# Side chains at a nanobody interface with a DUF3293 protein

The target was a DUF3293 domain-containing protein from Pinirhizobacter.

Target sequence: MALVNAHDTAYRRTDYRVRLPRGGHASIRVDAPLPPELSAVIGEACWAIITGWNPGSVRQSPEVNRAAQRRLLGLLKAASPSVLWPSVGVGNQLWREASLFVVGIDAWRILAIAEACGQHAIVCGKGKARPALAWL

Starting nanobody, numbered sequentially rather than by an antibody scheme: QVQLVESGGGLVQPGGSLRLSCAASRSLSDFFIMGWYRQAPGKERESVASHFRRGIINYADSVKGRFTISRDNAKNTVYLQMNSLKPEDTAVYYCTTIDAFTFDRSWGQGTQVTVSS

Predicted structure:
């Protein structure tokens, strides 16, 4: 799909490091197998990596990004996920973007929340399927 | 609160076509996402086709190239044109929305589609 080629490469190169409760991180990458630690908590459920940072892929101040992430957290909590853990997307040129790993929320509700946050895409999946991009 | 009324289901032979309609009681601009789920006997509901308010359309892999979702904003109606129907498409089809203000999902009553010889 060529509709969002400039952003597609960036998403596919990003390492989404999910913070584990016992310490350390587990990485999610588009089209790569899920790490076992995350497969275990996902089970057969829907999951996503979603951020409020940098709507429209336009860099924002730290204050704006923190506020956007607080709003996102509130929306996700209201949806009663089974898992809601911090993550960070690590991209080219040492770029870092805060995100949230969420399990067990209605897939369309997650997509709608991401659209409301001005995001072009999210990384998501169901069960053991490889992580994929969902374009907004 | 929204009311969603589906129509257009029925019995059809393999290879046939049906067009489903879903009339919403509110403007389609009130929804981030509107579209169709289906549920076959003994299976979970699954997404079939979705139409984002901003124009992005998604289809389940099993229906790509055969089904087309469209909207008529003046009539507050969403359509699912289903072509080249297969027995595996037999299911109750539900119109469904995600509200742009509350993020709540709403469901229609469902319409039966049966594909058999």
């Amino acid at each position: 799909m060529a509709l969002v080629n400039a952003h597609d490469t960036a998403y596919r190169r990003t390492d989404y490091r999910v913070r584990l409760p016992r310490g350390g991180h587990a990485s999610i990458r588009v089209d790569a197998p899920l790490p076992p630690e995350l497969s275990a908590v996902i089970g057969e459920a829907c999951w996503a990596i979603i951020t409020g940072w940098n709507p429209g892929s336009v860099r924002q101040s730290p204050e704006v990004n923190r506020a956007a992430q607080r709003r996102l957290l509130g929306l996700l909590k209201a949806a009663s996920p089974s898992v809601l853990w911090p993550s960070v997307g690590v991209g080219n040129q040492l770029w870092r973007e805060a995100s949230l790993f969420v399990v067990g929320i209605d897939a369309w509700r997650i997509l709608a929340i991401a659209e409301a946050c001005g995001q072009h895409a999210i990384v998501c999946g169901k069960g053991k399927a490889r992580p994929a991009l969902a374009w907004l | 609160q929204v009311q969603l009324v589906e129509s257009g289901g029925g019995l059809v032979q393999p290879g046939g076509s049906l067009r489903l309609s879903c009339a919403a009681s509110r403007s389609l601009s009130d929804f981030f996402i509107m579209g169709w789920y289906r549920q076959a006997p003994g299976k979970e509901r699954e997404s079939v086709a979705s139409h984002f308010r901003r124009g992005i359309i998604n289809y389940a892999d099993s229906v790509k190239g055969r089904f087309t979702i469209s909207r008529d904003n003046a009539k507050n109606t969403v359509y699912l044109q289903m072509n080249s129907l297969k027995p595996e498409d037999t299911a109750v089809y539900y119109c469904t929305t995600i509200d742009a203000f509350t993020f709540d999902r709403s469901w229609g009553q469902g319409t039966q589609v049966t594909v058999s010889s």

All structures and effects on binding described here came from computational prediction, not from experiment.

## The CDR loops and the target's helical face

The first design put methionine in place of Phe32 in CDR1 and threonine in place of Ile98 in CDR3, and its predicted binding strength shrank. Met32 kept the phenylalanine's contacts with target Ala112, Glu115 and Ala116. Ile98 had lain against target Trp108, Arg109 and Ala112, but the smaller, more polar threonine reached only Ala112, making that lost packing the likelier cause. The starting design remained the incumbent.

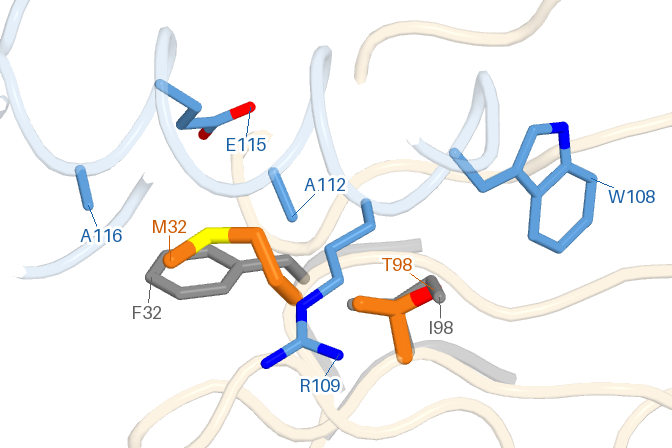
Methionine in place of Phe32 and threonine in place of Ile98 near target Trp108, Arg109, Ala112, Glu115 and Ala116, with old side chains gray, new ones orange and target residues blue. Each close-up shows one of several predicted models, with close polar atoms joined by dashes; the text follows the consensus of the predictions, so the two can differ.

With tyrosine in place of Arg54 in CDR2 and lysine in place of Arg105 in CDR3, predicted affinity decreased sharply. The arginines had formed salt bridges with target Glu115 and Asp106, respectively. Tyrosine removes a charge, while lysine keeps one but changes its shape and reach. The variant could not be placed reliably on the target, and neither mutation could be blamed alone.

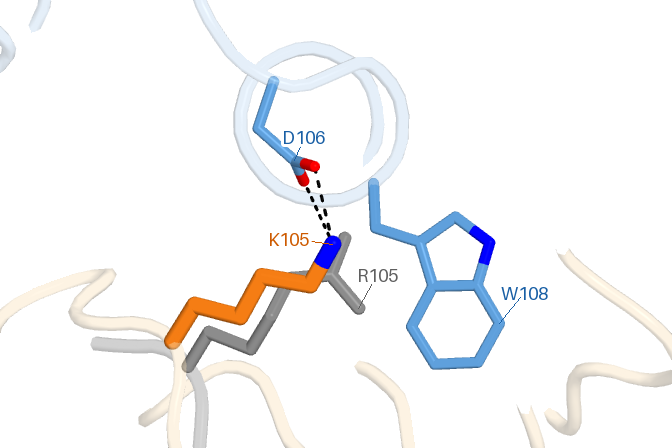
Lysine in place of Arg105, beside target Asp106 and Trp108.

Phenylalanine in place of Ile33 in CDR1, with asparagine in place of Asp104 in CDR3, was expected to weaken the complex greatly. Ile33 had nestled against target Trp108, Leu111 and Ala112, whereas Asp104 only grazed target Arg109. No dependable binding arrangement emerged. The ring may have fitted poorly, or the lost negative charge may have mattered.

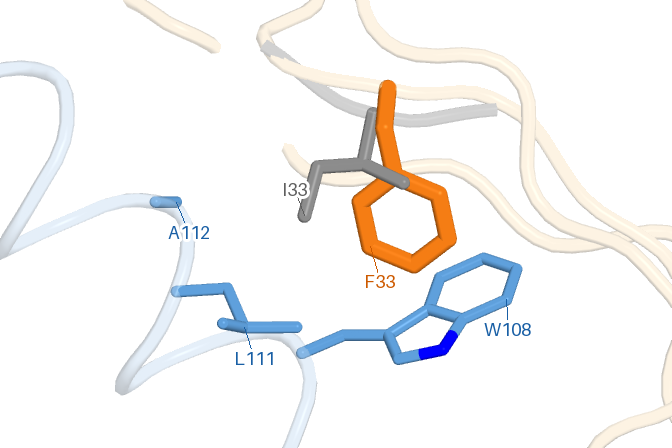
Phenylalanine in place of Ile33, overlaid on the earlier design's pose near target Trp108, Leu111 and Ala112.

After proline in place of Ser50 in CDR2 and leucine in place of Ile98, modelled binding deteriorated severely. Both original residues had touched target Trp108, and the variant's position was uncertain. Proline removes a backbone hydrogen-bond donor and leucine branches differently from isoleucine, so either could have disturbed the fit around the tryptophan.

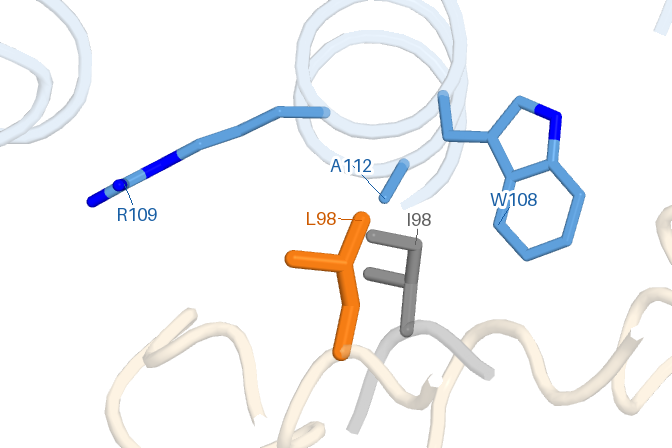
Leucine in place of Ile98, with target Trp108, Arg109 and Ala112.

For the design with valine in place of both Phe32 and Met34 in CDR1, predicted binding strength grew. Val32 retained contact with target Ala112 but gave up Glu115 and Ala116, while Val34, like the methionine, only brushed target Trp108. These contacts did not explain the gain. Both valines were carried forward in the new incumbent.

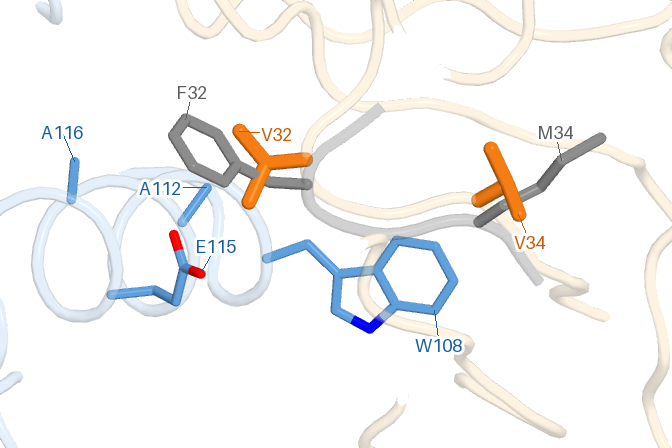
Valine in place of Phe32 and Met34, near target Trp108, Ala112, Glu115 and Ala116.

## CDR3 and its neighbors around target Arg109

With glutamate in place of Val34 and glutamine in place of Phe103 in CDR3, computed affinity decreased steeply. Phe103 had covered a largely nonpolar patch of target Leu75, Arg109, Ala112, Ile113 and Ala116, and its backbone had hydrogen-bonded to Arg109. No trustworthy pose was found. Polar glutamine probably suited that patch badly, although a charge at binder position 34, which usually faces the nanobody's core, could also have been damaging.

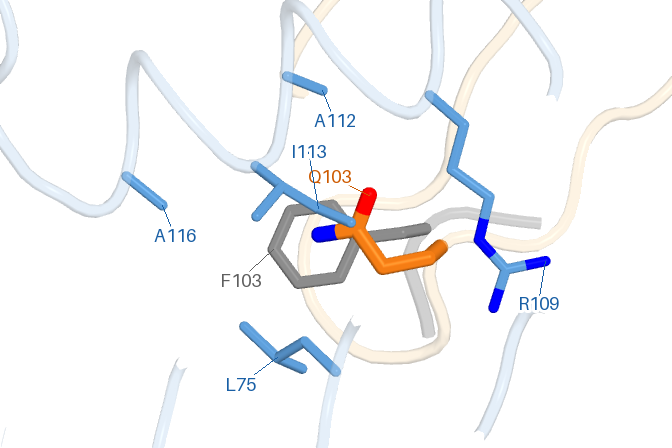
Glutamine in place of Phe103, overlaid on the earlier design's pose near target Leu75, Arg109, Ala112, Ile113 and Ala116.

Asparagine in place of Val32, together with tryptophan in place of Arg105, was predicted to leave the complex far weaker. Val32 had rested on target Ala112, and Arg105 had paired with target Asp106 while leaning on Trp108. The variant had no convincing pose. A polar group beside the alanine or a bulky ring beside the aspartate might have been responsible.

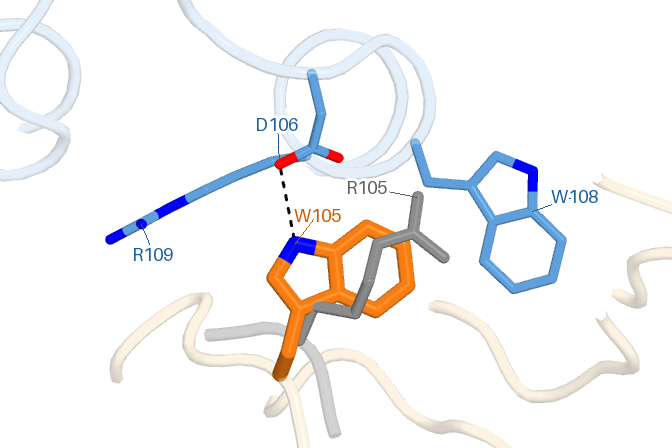
Tryptophan in place of Arg105, near target Asp106, Trp108 and Arg109.

Predicted binding deteriorated drastically after aspartate in place of Phe103 and glutamate in place of Asp104. In the incumbent, Asp104 formed a salt bridge with target Arg109, which a longer acid could in principle preserve. The variant's contacts could not be established, but putting a charge where Phe103 had covered nonpolar surface seemed the more likely problem.

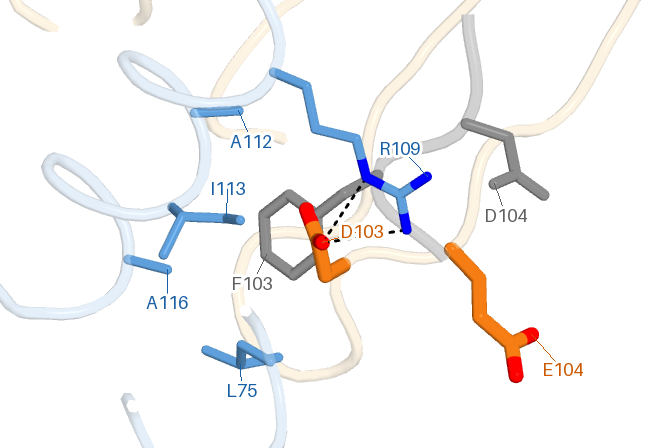
Aspartate in place of Phe103 and glutamate in place of Asp104, with target Leu75, Arg109, Ala112, Ile113 and Ala116.

For alanine in place of Ile33 with leucine in place of Phe103, the expected strength of binding shrank substantially. Ile33 had packed against target Trp108 and Ala112, but alanine scarcely reached Trp108. Leu103 still met target Leu75, Ala112 and Ile113, yet lost Ala116 and Arg109, including the backbone hydrogen bond. Both replacements were nonpolar but smaller, suggesting that hydrophobicity needed enough volume to be useful.

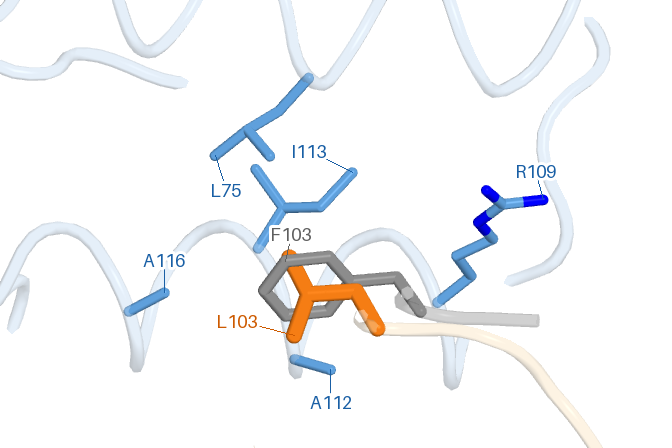
Leucine in place of Phe103, facing target Leu75, Arg109, Ala112, Ile113 and Ala116.

With threonine in place of Ser50 and glycine in place of Thr102 in CDR3, predicted affinity was roughly maintained. Thr50, another small hydroxyl-bearing residue, touched target Trp108 as serine had. Gly102 made a backbone hydrogen bond to target Arg109, which Thr102 had only skimmed. The added bond brought no clear net benefit, and the incumbent stayed.

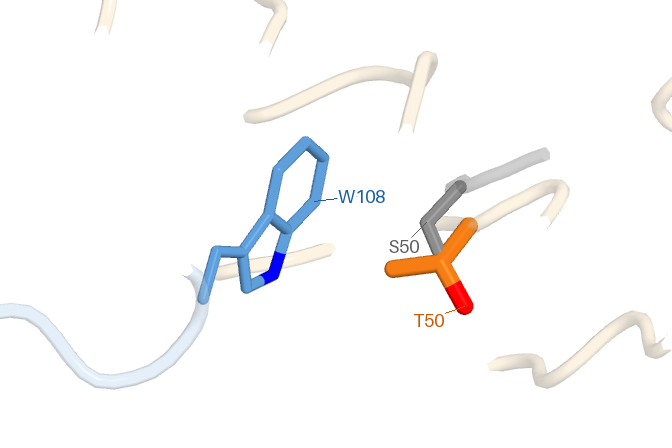
Threonine in place of Ser50, against target Trp108.

## The surface from target Asp106 to Glu115

Methionine in place of Ile33, with alanine in place of Ser50, was expected to weaken the complex considerably. Both original side chains had bordered target Trp108, and the variant found no reliable placement. Flexible methionine may have replaced the branched isoleucine poorly, or the serine's hydroxyl may have been missed.

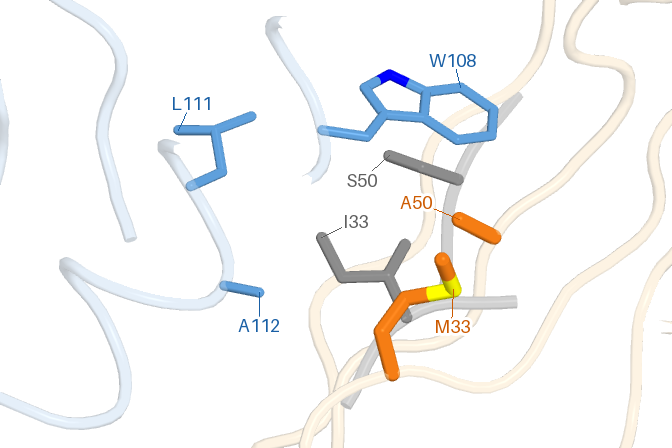
Methionine in place of Ile33 and alanine in place of Ser50, near target Trp108, Leu111 and Ala112.

Modelled binding deteriorated after methionine in place of Val32 and glutamine in place of Arg53 in CDR2. Met32 still touched target Ala112, but Gln53 had no consistent contact where arginine had lightly met target Glu115. Binder Ile98 also lost its packing on Ala112. That loosening, or the removal of positive charge near the glutamate, could have accounted for the decline.

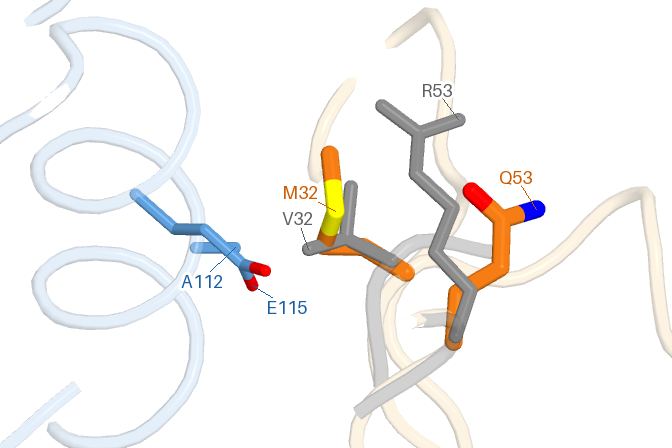
Methionine in place of Val32 and glutamine in place of Arg53, with target Ala112 and Glu115.

For serine in place of Arg54 with leucine in place of Ile98, predicted binding strength shrank dramatically. Short, neutral serine could not reproduce the salt bridge to target Glu115, and leucine reshaped a side chain that had packed on target Trp108, Arg109 and Ala112. With no credible pose, their effects could not be separated.

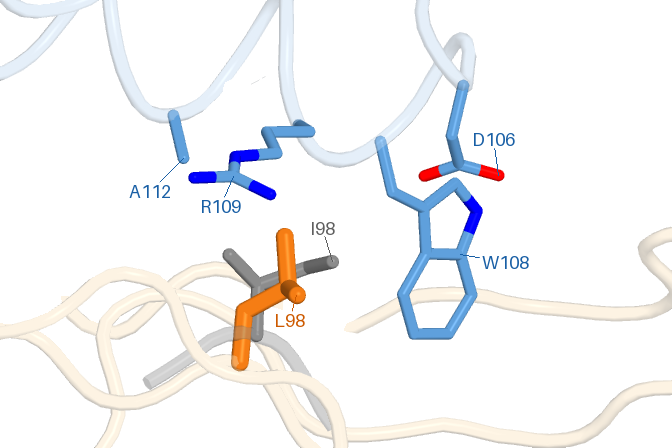
Leucine in place of Ile98, near target Asp106, Trp108, Arg109 and Ala112.

With phenylalanine in place of Val32 and valine in place of Ile98, computed affinity decreased greatly. The restored Phe32 regained target Glu115 and Ala116, while Val98 kept target Trp108 and Ala112 but lost Arg109, and the binder shifted on the target. Wider contact at binder position 32 was evidently not enough. Every design altering Ile98 had fared worse, though always with a second mutation present.

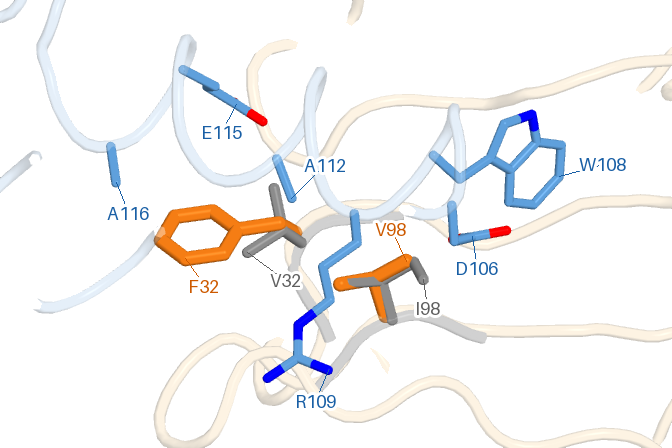
Valine in place of Ile98 and phenylalanine in place of Val32, with target Asp106, Trp108, Arg109, Ala112, Glu115 and Ala116.

Histidine in place of Phe52 in CDR2, with glutamine in place of Arg105, was predicted to strengthen the complex. His52 exchanged the phenylalanine's packing on target Leu111 and Leu136 for a hydrogen bond to target Glu115. Gln105 gave up the salt bridge and the contact with target Trp108, instead hydrogen-bonding to and packing against target Asp106, as binder framework residue Tyr37 now did too. Meanwhile, binder Val32 and Ile33 lost contact with target Ala112, and binder Arg54 stopped packing on Glu115 but kept its salt bridge. The new hydrogen bonds plausibly outweighed these losses, and both mutations were kept.

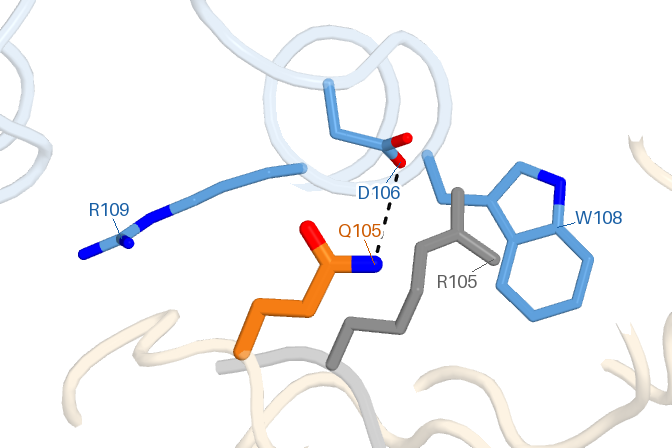
Glutamine in place of Arg105, beside target Asp106, Trp108 and Arg109.

## The interface as a whole

The best design carried Val32, Val34, His52 and Gln105. Its predicted binding was far better than that of the starting nanobody, although the modelled interface was only moderately certain.

Final sequence: QVQLVESGGGLVQPGGSLRLSCAASRSLSDFVIVGWYRQAPGKERESVASHHRRGIINYADSVKGRFTISRDNAKNTVYLQMNSLKPEDTAVYYCTTIDAFTFDQSWGQGTQVTVSS

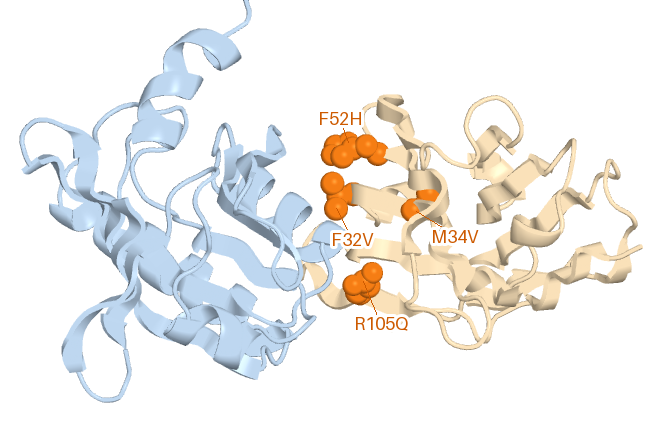
The final complex, with the target pale blue, the binder pale orange and side chains that differ from the start shown as orange spheres.

The predictions favored a close fit around the target's helical Trp108, supplied by binder Ile33, Tyr37, Ser47, Ser50, Thr96 and Ile98. They favored isoleucine at binder positions 33 and 98, a small hydroxyl-bearing residue at 50, and valines at 32 and 34. The patch of target Leu75, Ala112, Ile113 and Ala116 was best served by the large aromatic ring of binder Phe103.

Around this center, the favored design gave the target's charges polar partners: binder His52 and Arg54 for Glu115, binder Asp104 for Arg109, and neutral binder Tyr37 and Gln105 for Asp106. Binder Glu44 paired with target Lys126, though it also lay near the like-charged target Glu44.

Because mutations always came in pairs, each single preference remained an inference. On that footing, the predictions argued against smaller or polar residues at binder position 103, reshaping either isoleucine, removing Arg54, and lysine or tryptophan at 105.